Mutating a helical minibinder against an Amycolatopsis CATRA-Associated Small Protein domain-containing protein

Target sequence, possibly one domain of the protein: MTVLDPATTADALDVLAEIPLWTLAPAQWDAVTRDLGVLTDAVRYKETGDARAAVDRLLLAEPSRVTPIGAEPAVPAPPPVRERIALLVHALLGDGGDRRATGTR

Starting binder sequence: NKNKKKKKIKKKYIIIQLIELISLLEELAENIEELREAIEEAKESAKKGGSKKEIEEDYRKIHRIYMKIKKDIKEIRQILDQLKKILKT

Modelled complex:
């Protein structure tokens, strides 16, 4: 097992795979960056609750169908976000190699 | 003329936001029903002695539907906030 429960790990991997496809305003990317940092720390320090909360906030950060008046232009994931995602995915899959889960999806 | 055009654009935008709000409310209702059904399925699995894996999958499904509902509520709030800004003019 990663230091996380299987459900949180699966949801983390799901959202981490989606974030590179997102376009968000720069301020929204700042929030995503903070939550990725929280997730990174939660994985490192085995804080399951913090990891679950960070994953849930990232799930909610998905680009909205509602575009506010005067919104700044949405841009793709900045390089630091892409780098952090790569590190997180590697960490989660490295732990996942010890999982007892079958190959069923 | 200029003021008349601004009022027409404002009214059009309000109508578009209200139509989107209706769509989100319908989606929210659909997700609430999906949540109810997922809870019923989880209860039936528990009564029949489902495996640990089946129970975990039931919980994950329920949690993901709950997250869809939270997303719908977030977007509804965004529309309401925009409407409040427009009505302050």
């Amino acid at each position: 097992m990663t230091v996380l429960d299987p459900a949180t790990t699966a949801d983390a991997l799901d959202v981490l795979a989606e974030i590179p496809l997102w376009t968000l305003a720069p301020a929204q990317w700042d929030a995503v960056t903070r939550d990725l940092g929280v997730l990174t720390d939660a994985v490192r320090y085995k804080e399951t609750g913090d990891a679950r909360a960070a994953v849930d906030r990232l799930l909610l950060a998905e680009p909205s169908r509602v575009t506010p008046i005067g919104a700044e232009p949405a841009v793709p994931a900045p390089p630091p976000v892409r780098e952090r995602i790569a590190l997180l995915v590697h960490a989660l899959l490295g732990d996942g190699g010890d999982r007892r889960a079958t190959g069923t999806r | 003329n200029k003021n008349k055009k601004k009022k027409k654009i404002k009214k059009k935008y309000i109508i578009i936001q209200l139509i989107e709000l209706i769509s989100l409310l319908e989606e929210l209702a659909e997700n609430i029903e999906e949540l109810r059904e997922a809870i019923e399925e989880a209860k039936e699995s528990a009564k029949k002695g489902g495996s640990k894996k089946e129970i975990e999958e039931d919980y994950r499904k329920i949690h993901r539907i709950y997250m869809k509902i939270k997303k719908d509520i977030k977007e509804i709030r965004q529309i309401l906030d925009q409407l409040k800004k427009i009505l302050k003019t």

The site comprised a helical surface, including target Asp11, Asp14, Asp56, Leu59 and Leu60, and a loop from target Glu62 to Ile69. The 89-residue binder met it mainly with the second of two helices. All structures here were computed models, and all outcomes were predictions from them rather than measurements.

Each round mutated the best design so far, called the reference. Target residues are marked as such; all others belong to the binder.

Round 1 tested p.Gln78Glu in helix 2, where the glutamine hydrogen-bonded to target Ser64 and lay against target Val66. The mutation was predicted to be beneficial and entered the reference. Glu78 kept both contacts, and Lys71 gained a hydrogen bond to the backbone of target Glu62. A carboxylate may have been a better acceptor for the serine hydroxyl.

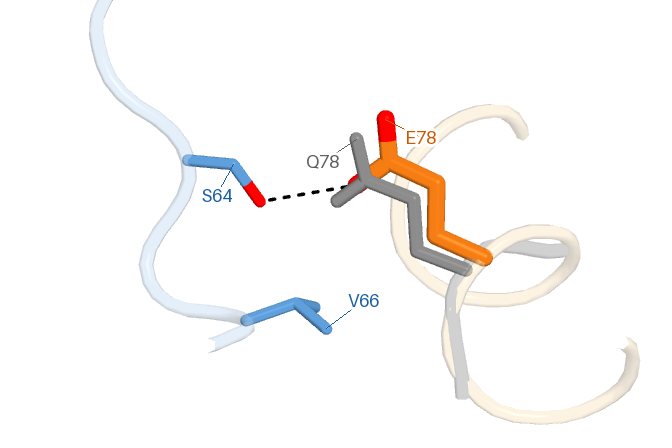
The p.Gln78Glu site beside target Ser64 and Val66, with the old side chain gray, the new one orange and target residues blue. The close-ups each come from a single predicted structure, whose polar contacts are dashed; only those that persist from model to model count as bonds in the text.

Round 2 introduced p.Gln17Glu/p.Glu20Lys in helix 1. Gln17 had grazed target Val66, while Glu20 rested against target Arg65 in a salt bridge. The pair came out far behind in the prediction. Glu17 had no lasting contact, Lys20 only brushed target Val66 and Thr67, and Tyr13 lost target Thr67 and Ile69. Reversing a charge beside the arginine was a plausible cause, though it was not tested alone.

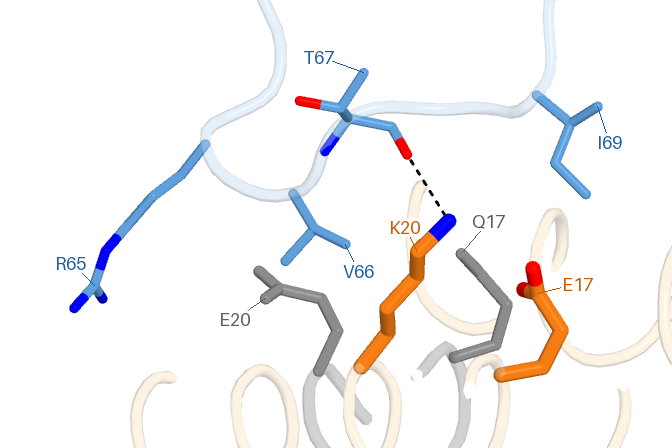
The p.Gln17Glu/p.Glu20Lys sites with target Arg65, Val66, Thr67 and Ile69.

Round 3 made p.Glu75Tyr in helix 2, replacing a glutamate that touched target Ser64 and formed a salt bridge with target Arg65. The variant was predicted to bind far worse. It could not be placed reliably on the target, but a bulky neutral ring presumably could not replace the charge pair.

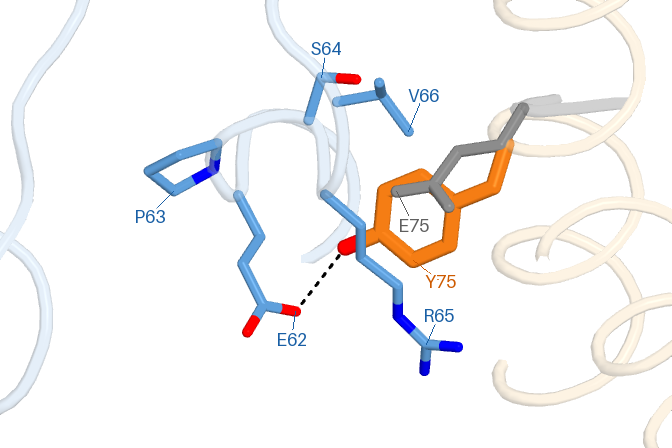
The p.Glu75Tyr site with target Glu62 through Val66.

Round 4 combined p.Arg64Gln/p.Glu75Thr. In helix 2, Arg64 had formed salt bridges with target Asp11 and Asp14, as Glu75 had with target Arg65. The combination was inferior by the score. Gln64 only skimmed target Asp11, Thr75 scarcely reached target Ser64 and Val66, and Lys71 and Glu78 also lost contacts. Neutralizing either charge could have accounted for the decline.

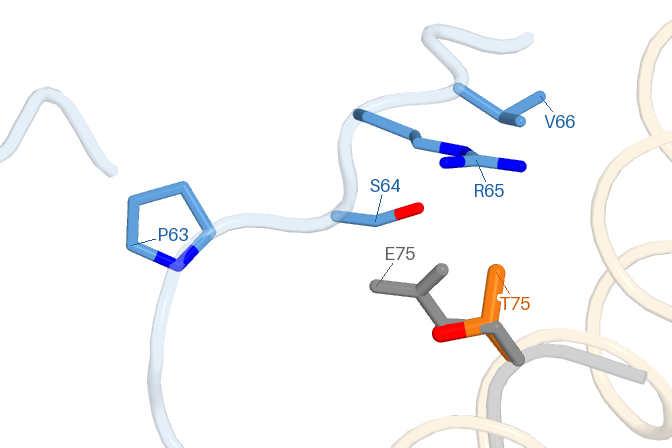
The p.Glu75Thr site with target Pro63 through Val66.

Round 5 changed the same two salt-bridging residues with p.Arg64Lys/p.Glu75Ser. This was expected to hurt. Lys64 paired with target Asp11 but no longer with target Asp14, Ser75 merely grazed target Val66, and Lys71 lost its bond to the backbone of target Glu62. Lysine's compact amine probably spanned two acids less readily than arginine's broad guanidinium group.

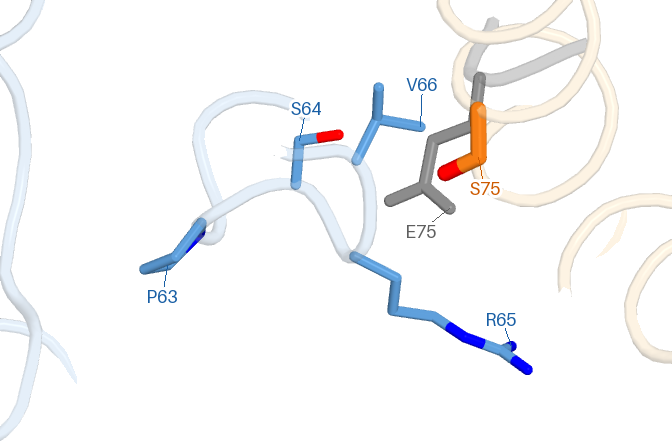
The p.Glu75Ser site with target Pro63 through Val66.

Round 6 tried p.His63Gln/p.Glu75Asp. His63, in helix 2, had hydrogen-bonded to target Asp56, while Glu75 engaged target Ser64 and Arg65. The variant was far inferior by the score, and its position on the target was uncertain. Aspartate kept the charge but may have lacked the reach; losing the histidine could equally have mattered.

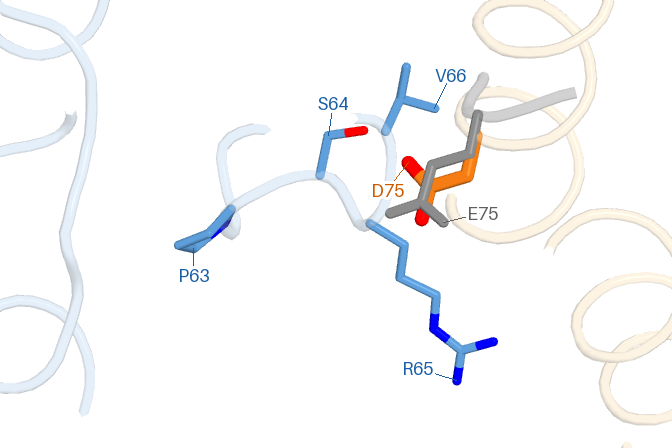
The p.Glu75Asp site with target Pro63 through Val66.

Round 7 applied p.Glu75Ser alone to the glutamate paired with target Arg65. It was predicted to be strongly deleterious. The salt bridge disappeared, Ser75 only brushed target Ser64 and Val66, Lys71 came away from target Leu60, and Glu78 from target Val66. The glutamate seemed to steady neighboring contacts as well as make its own. The contacts did not clearly explain why the penalty exceeded that of round 5.

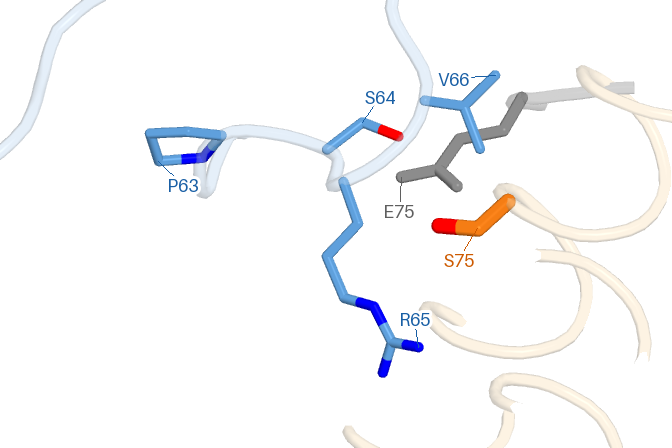
The p.Glu75Ser site beside target Pro63, Ser64, Arg65 and Val66.

Round 8 tested p.Arg60Asn/p.Arg64Phe. These arginines, a turn apart on helix 2, both paired with target Asp11 and Asp14, and Arg60 also lay against target Ala7 and Ala10. The variant came out far behind in the prediction, with no dependable binding geometry. The acidic patch had probably been left without a complementary charge.

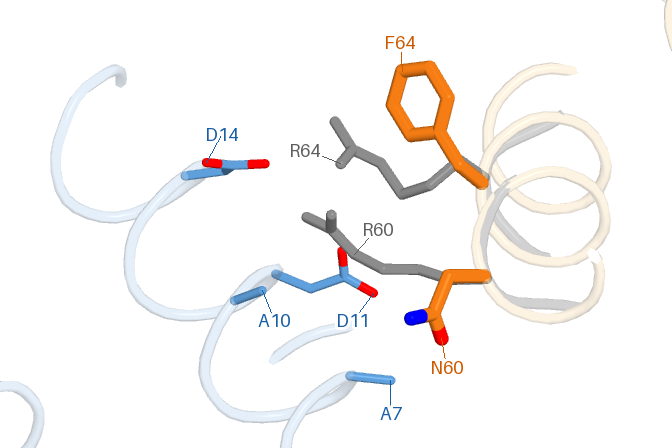
The p.Arg60Asn/p.Arg64Phe variant laid onto the reference pose, with target Ala7, Ala10, Asp11 and Asp14.

Round 9 made p.Gln17Leu/p.Glu27Tyr in helix 1. Gln17 had lightly touched target Val66, and Glu27 had formed a salt bridge with target Arg65. The pair was predicted to be neutral and was not kept. Leu17 made no steady contact and Tyr27 only grazed target Arg65, while Lys71 gained a bond to the backbone of target Pro63. Either this salt bridge was dispensable or its loss was offset.

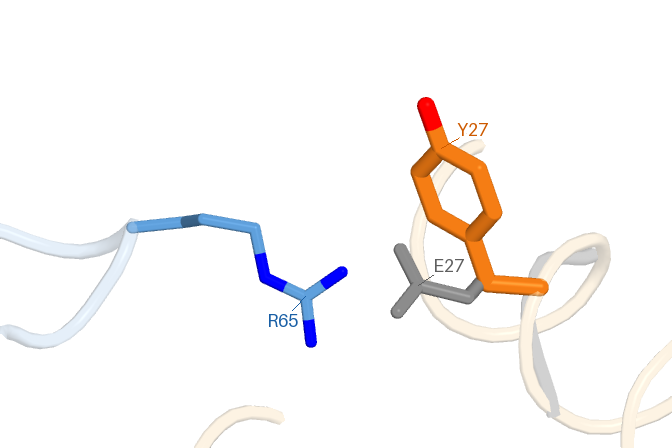
The p.Glu27Tyr site with target Arg65.

Round 10 introduced p.Tyr13Asp/p.Ile79Ala. Tyr13, in helix 1, had bonded to the backbone of target Thr67 and leaned on target Ile69; Ile79, in helix 2, touched target Val66. The variant was predicted to bind better and became the reference. Ala79 still met target Val66, but Asp13 had no stable partner. The contacts did not explain the gain, and neither mutation could be credited separately.

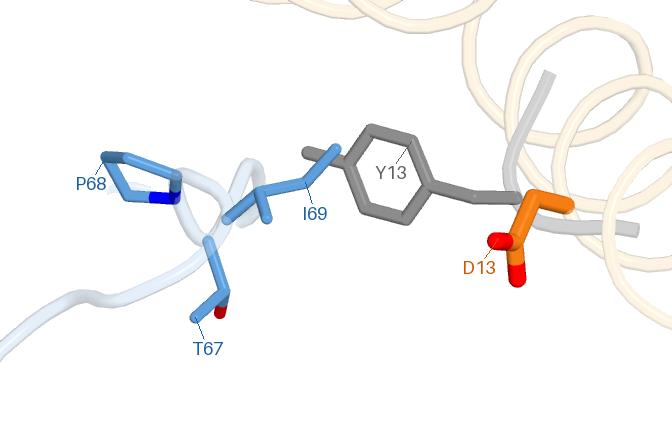
The p.Tyr13Asp site with target Thr67, Pro68 and Ile69.

Round 11 combined p.Ile65Thr/p.Gln82Lys in helix 2. Ile65 had no persistent target contact, whereas Gln82 rested on target Pro68 and hydrogen-bonded to the backbone of target Ile69. The pair was expected to hurt greatly, and no trustworthy placement emerged. Lysine may have been a poor substitute for the amide at the loop backbone, or threonine may have weakened the helix.

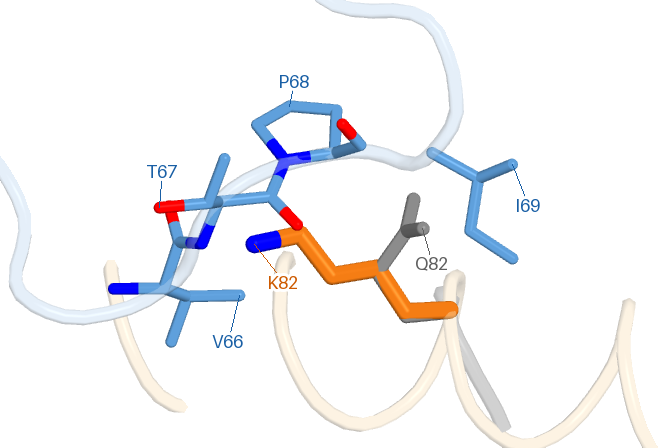
The p.Gln82Lys site, with the variant laid onto the reference pose, beside target Val66 through Ile69.

Round 12 tested p.Arg60Tyr, replacing the arginine that covered target Ala7 and Ala10 and paired with target Asp11 and Asp14. The mutation was predicted to be deleterious. Tyr60 touched target Ala7 and hydrogen-bonded to target Asp11, but the salt bridges vanished, including those of Arg64. The neutral ring apparently disturbed charge pairing across the whole patch.

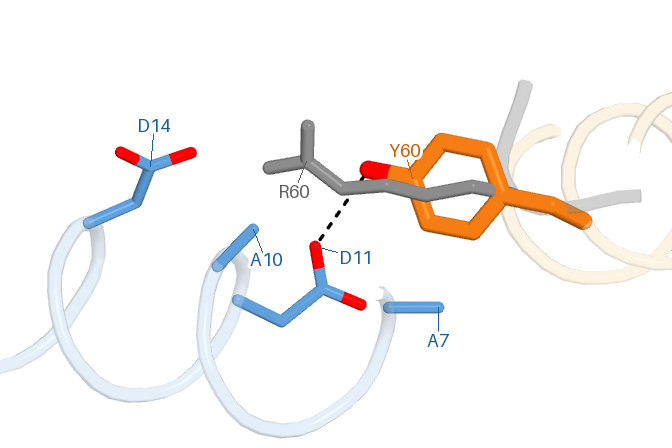
The p.Arg60Tyr site with target Ala7, Ala10, Asp11 and Asp14.

Round 13 tried p.Leu24Ile/p.Glu27Asp in helix 1. In the reference, Leu24 only skimmed target Arg65 and Val66, and Glu27 formed a salt bridge with that arginine. The pair came out ahead in the prediction and was carried forward. Ile24 settled against target Arg65, Asp27 kept the bridge, and Lys71 gained a bond to the backbone of target Pro63. Together, the altered branching and shorter acid may have fitted the arginine more closely.

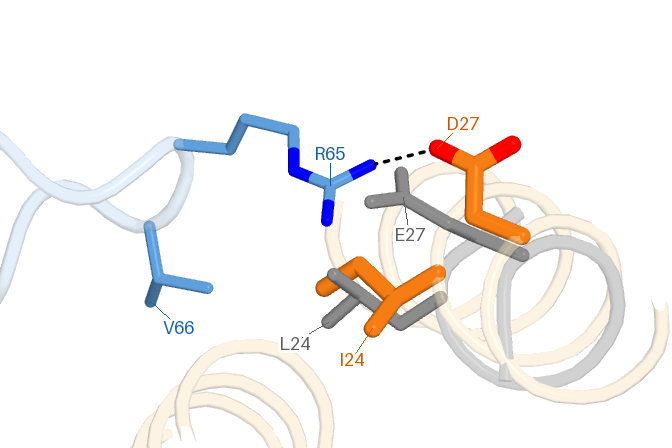
The p.Leu24Ile/p.Glu27Asp sites with target Arg65 and Val66.

Round 14 made p.Glu75His/p.Glu78Asp. Glu75 now held target Arg65 through both a salt bridge and a backbone hydrogen bond, while Glu78 bonded to target Ser64 and touched target Val66. The variant was predicted to bind much worse. His75 touched target Ser64 and bonded to the backbone of target Glu62, and Asp78 made no lasting contact. Ser23 picked up target Arg65, but Ile24 left it and Lys71 lost contacts. The replacements probably lacked the charge or reach of the glutamates.

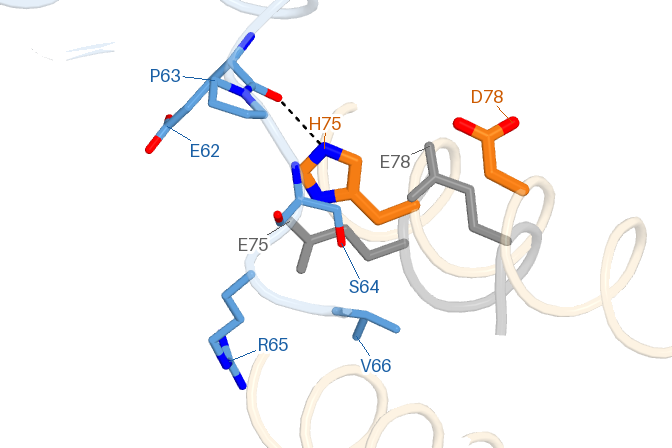
The p.Glu75His/p.Glu78Asp sites with target Glu62 through Val66.

Round 15 introduced p.Glu20Asp/p.Met67Leu. Glu20 by then only brushed target Arg65 and Val66, and Met67, in helix 2, lay across target Asp56, Leu59 and Leu60. The variant was about level by the score, so the reference stood. Leu67 covered the same residues, and Asp20 hydrogen-bonded to the side chain and backbone of target Thr67. Ile16 and Gln17 also engaged that threonine, and Lys74 bonded to the backbone of target Leu60. The new hydrogen bonds may only have repaid the cost of displacing water.

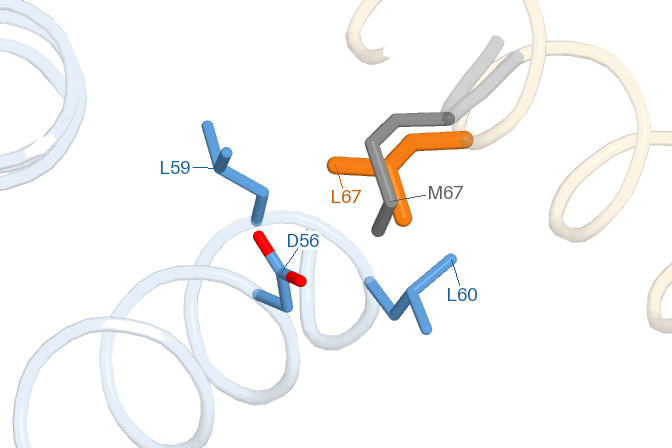
The p.Met67Leu site with target Asp56, Leu59 and Leu60.

Round 16 combined p.Glu20Asp/p.Lys70Arg, changing the same loosely engaged glutamate and a helix 2 lysine that rested on target Leu60. The pair was predicted to be neutral and was set aside. Arg70 stayed on target Leu60, the added contacts of round 15 recurred, and Gln82 slipped off target Pro68. Either long side chain seemed able to supply a nonpolar stem at position 70.

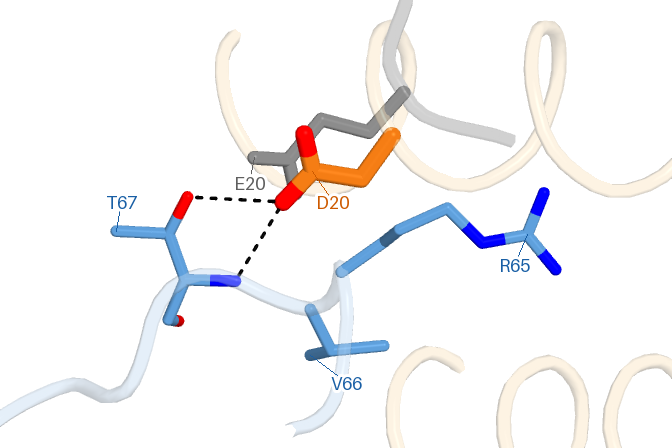
The p.Glu20Asp site with target Arg65, Val66 and Thr67.

Round 17 tested p.Lys74Ile/p.Glu75Ala in helix 2. Lys74 had grazed target Leu60, and Glu75 had held target Ser64 and Arg65. The variant was far inferior by the score. Ile74 sat against target Leu60, but Ala75 scarcely reached target Val66. Although Ser23 and Lys71 found new hydrogen bonds, the salt bridges from Lys71 to target Glu62 and from Asp72 to target Arg65 were lost. Added nonpolar contact apparently could not replace this charged network.

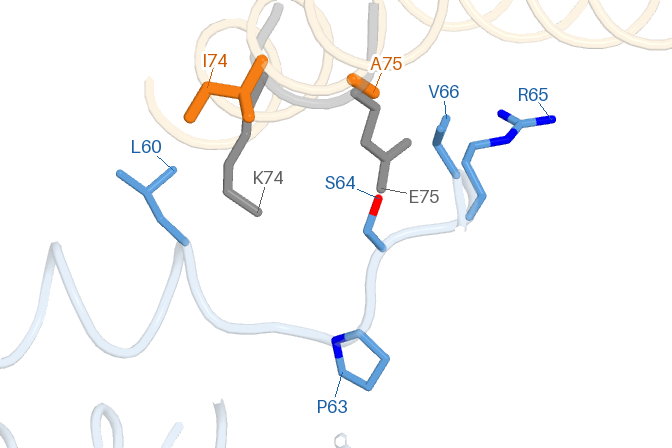
The p.Lys74Ile/p.Glu75Ala sites with target Leu60 and Pro63 through Val66.

Round 18 made p.Ile22Glu at a helix 1 position without steady target contact. The variant came out behind in the prediction. Glu22 had no steady contact either, so the interface offered no explanation. A charge replacing a hydrophobic residue may have unsettled the binder's own fold.

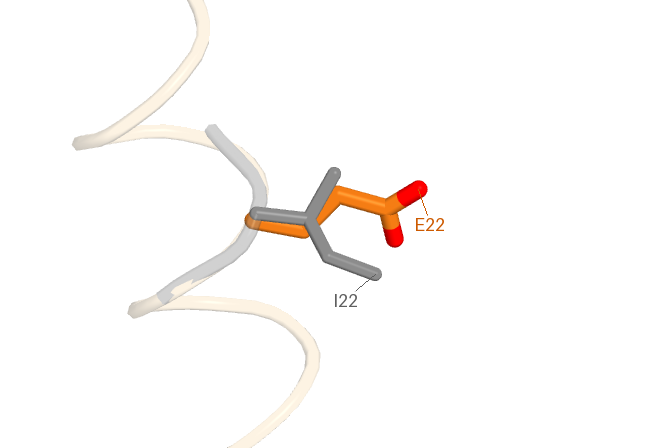
The p.Ile22Glu site, with no target residue close enough to be drawn.

Round 19 applied p.Met67Leu alone to the methionine lying on target Asp56, Leu59 and Leu60. It was expected neither to help nor to hurt, and was not adopted. Leu67 kept those contacts, and His63 gained packing against target Asp56. The patch appeared to accept either hydrophobic side chain.

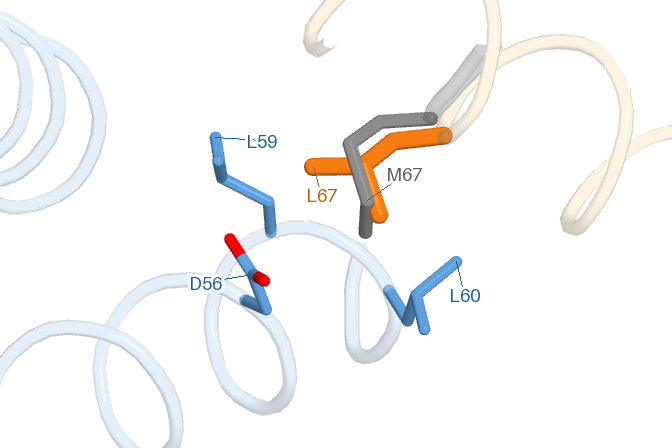
The p.Met67Leu site beside target Asp56, Leu59 and Leu60.

The best design was the reference from round 13, carrying p.Tyr13Asp/p.Leu24Ile/p.Glu27Asp/p.Gln78Glu/p.Ile79Ala. It was predicted to bind far better than the starting design, and its interface was modeled with confidence.

Final binder sequence: NKNKKKKKIKKKDIIIQLIELISILEDLAENIEELREAIEEAKESAKKGGSKKEIEEDYRKIHRIYMKIKKDIKEIREALDQLKKILKT

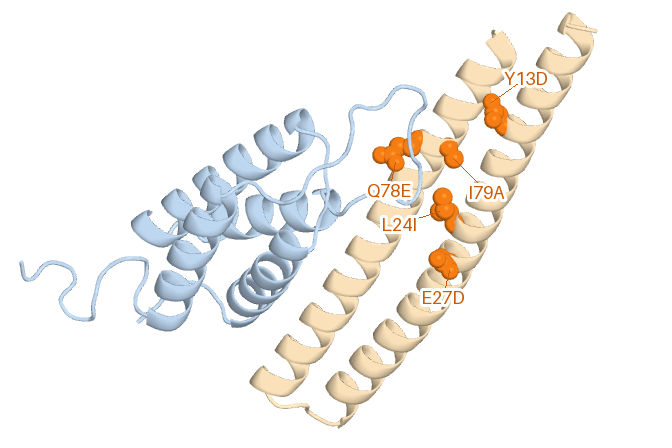
The whole final complex, with the target pale blue, the binder pale orange and side chains that differ from the start as orange spheres.

The predictions favored a binder that matched the target's charges on either side of a hydrophobic patch. The clearest preference was for glutamate at position 75, reaching the side chain and backbone of target Arg65. Every variant lacking it fell behind, although only serine and tyrosine were tested alone. Ile24, Asp27 and Asp72 surrounded the same arginine, and glutamate was preferred to glutamine at position 78, beside target Ser64. Opposite target Asp11 and Asp14, the predictions favored arginines at positions 60 and 64.

Between these regions, methionine or leucine at position 67 suited target Leu59 and Leu60, and lysine or arginine appeared acceptable at position 70. The best design also kept His63 on target Asp56, Lys71 on target Glu62, and Gln82 and Ile86 on target Ile69, though none of these was mutated in isolation. Asp13 and Ala79 were favored as a pair, as were Ile24 and Asp27.

The predictions argued against replacing Glu75, neutralizing the arginines or putting an acid in place of Ile22. Less certainly, since these came with other mutations, they disfavored lysine at positions 20 and 82 and aspartate at position 78. Extra hydrogen bonds to target Thr67 brought no predicted gain, so preserving the central charge pairs appeared to matter more than adding contacts.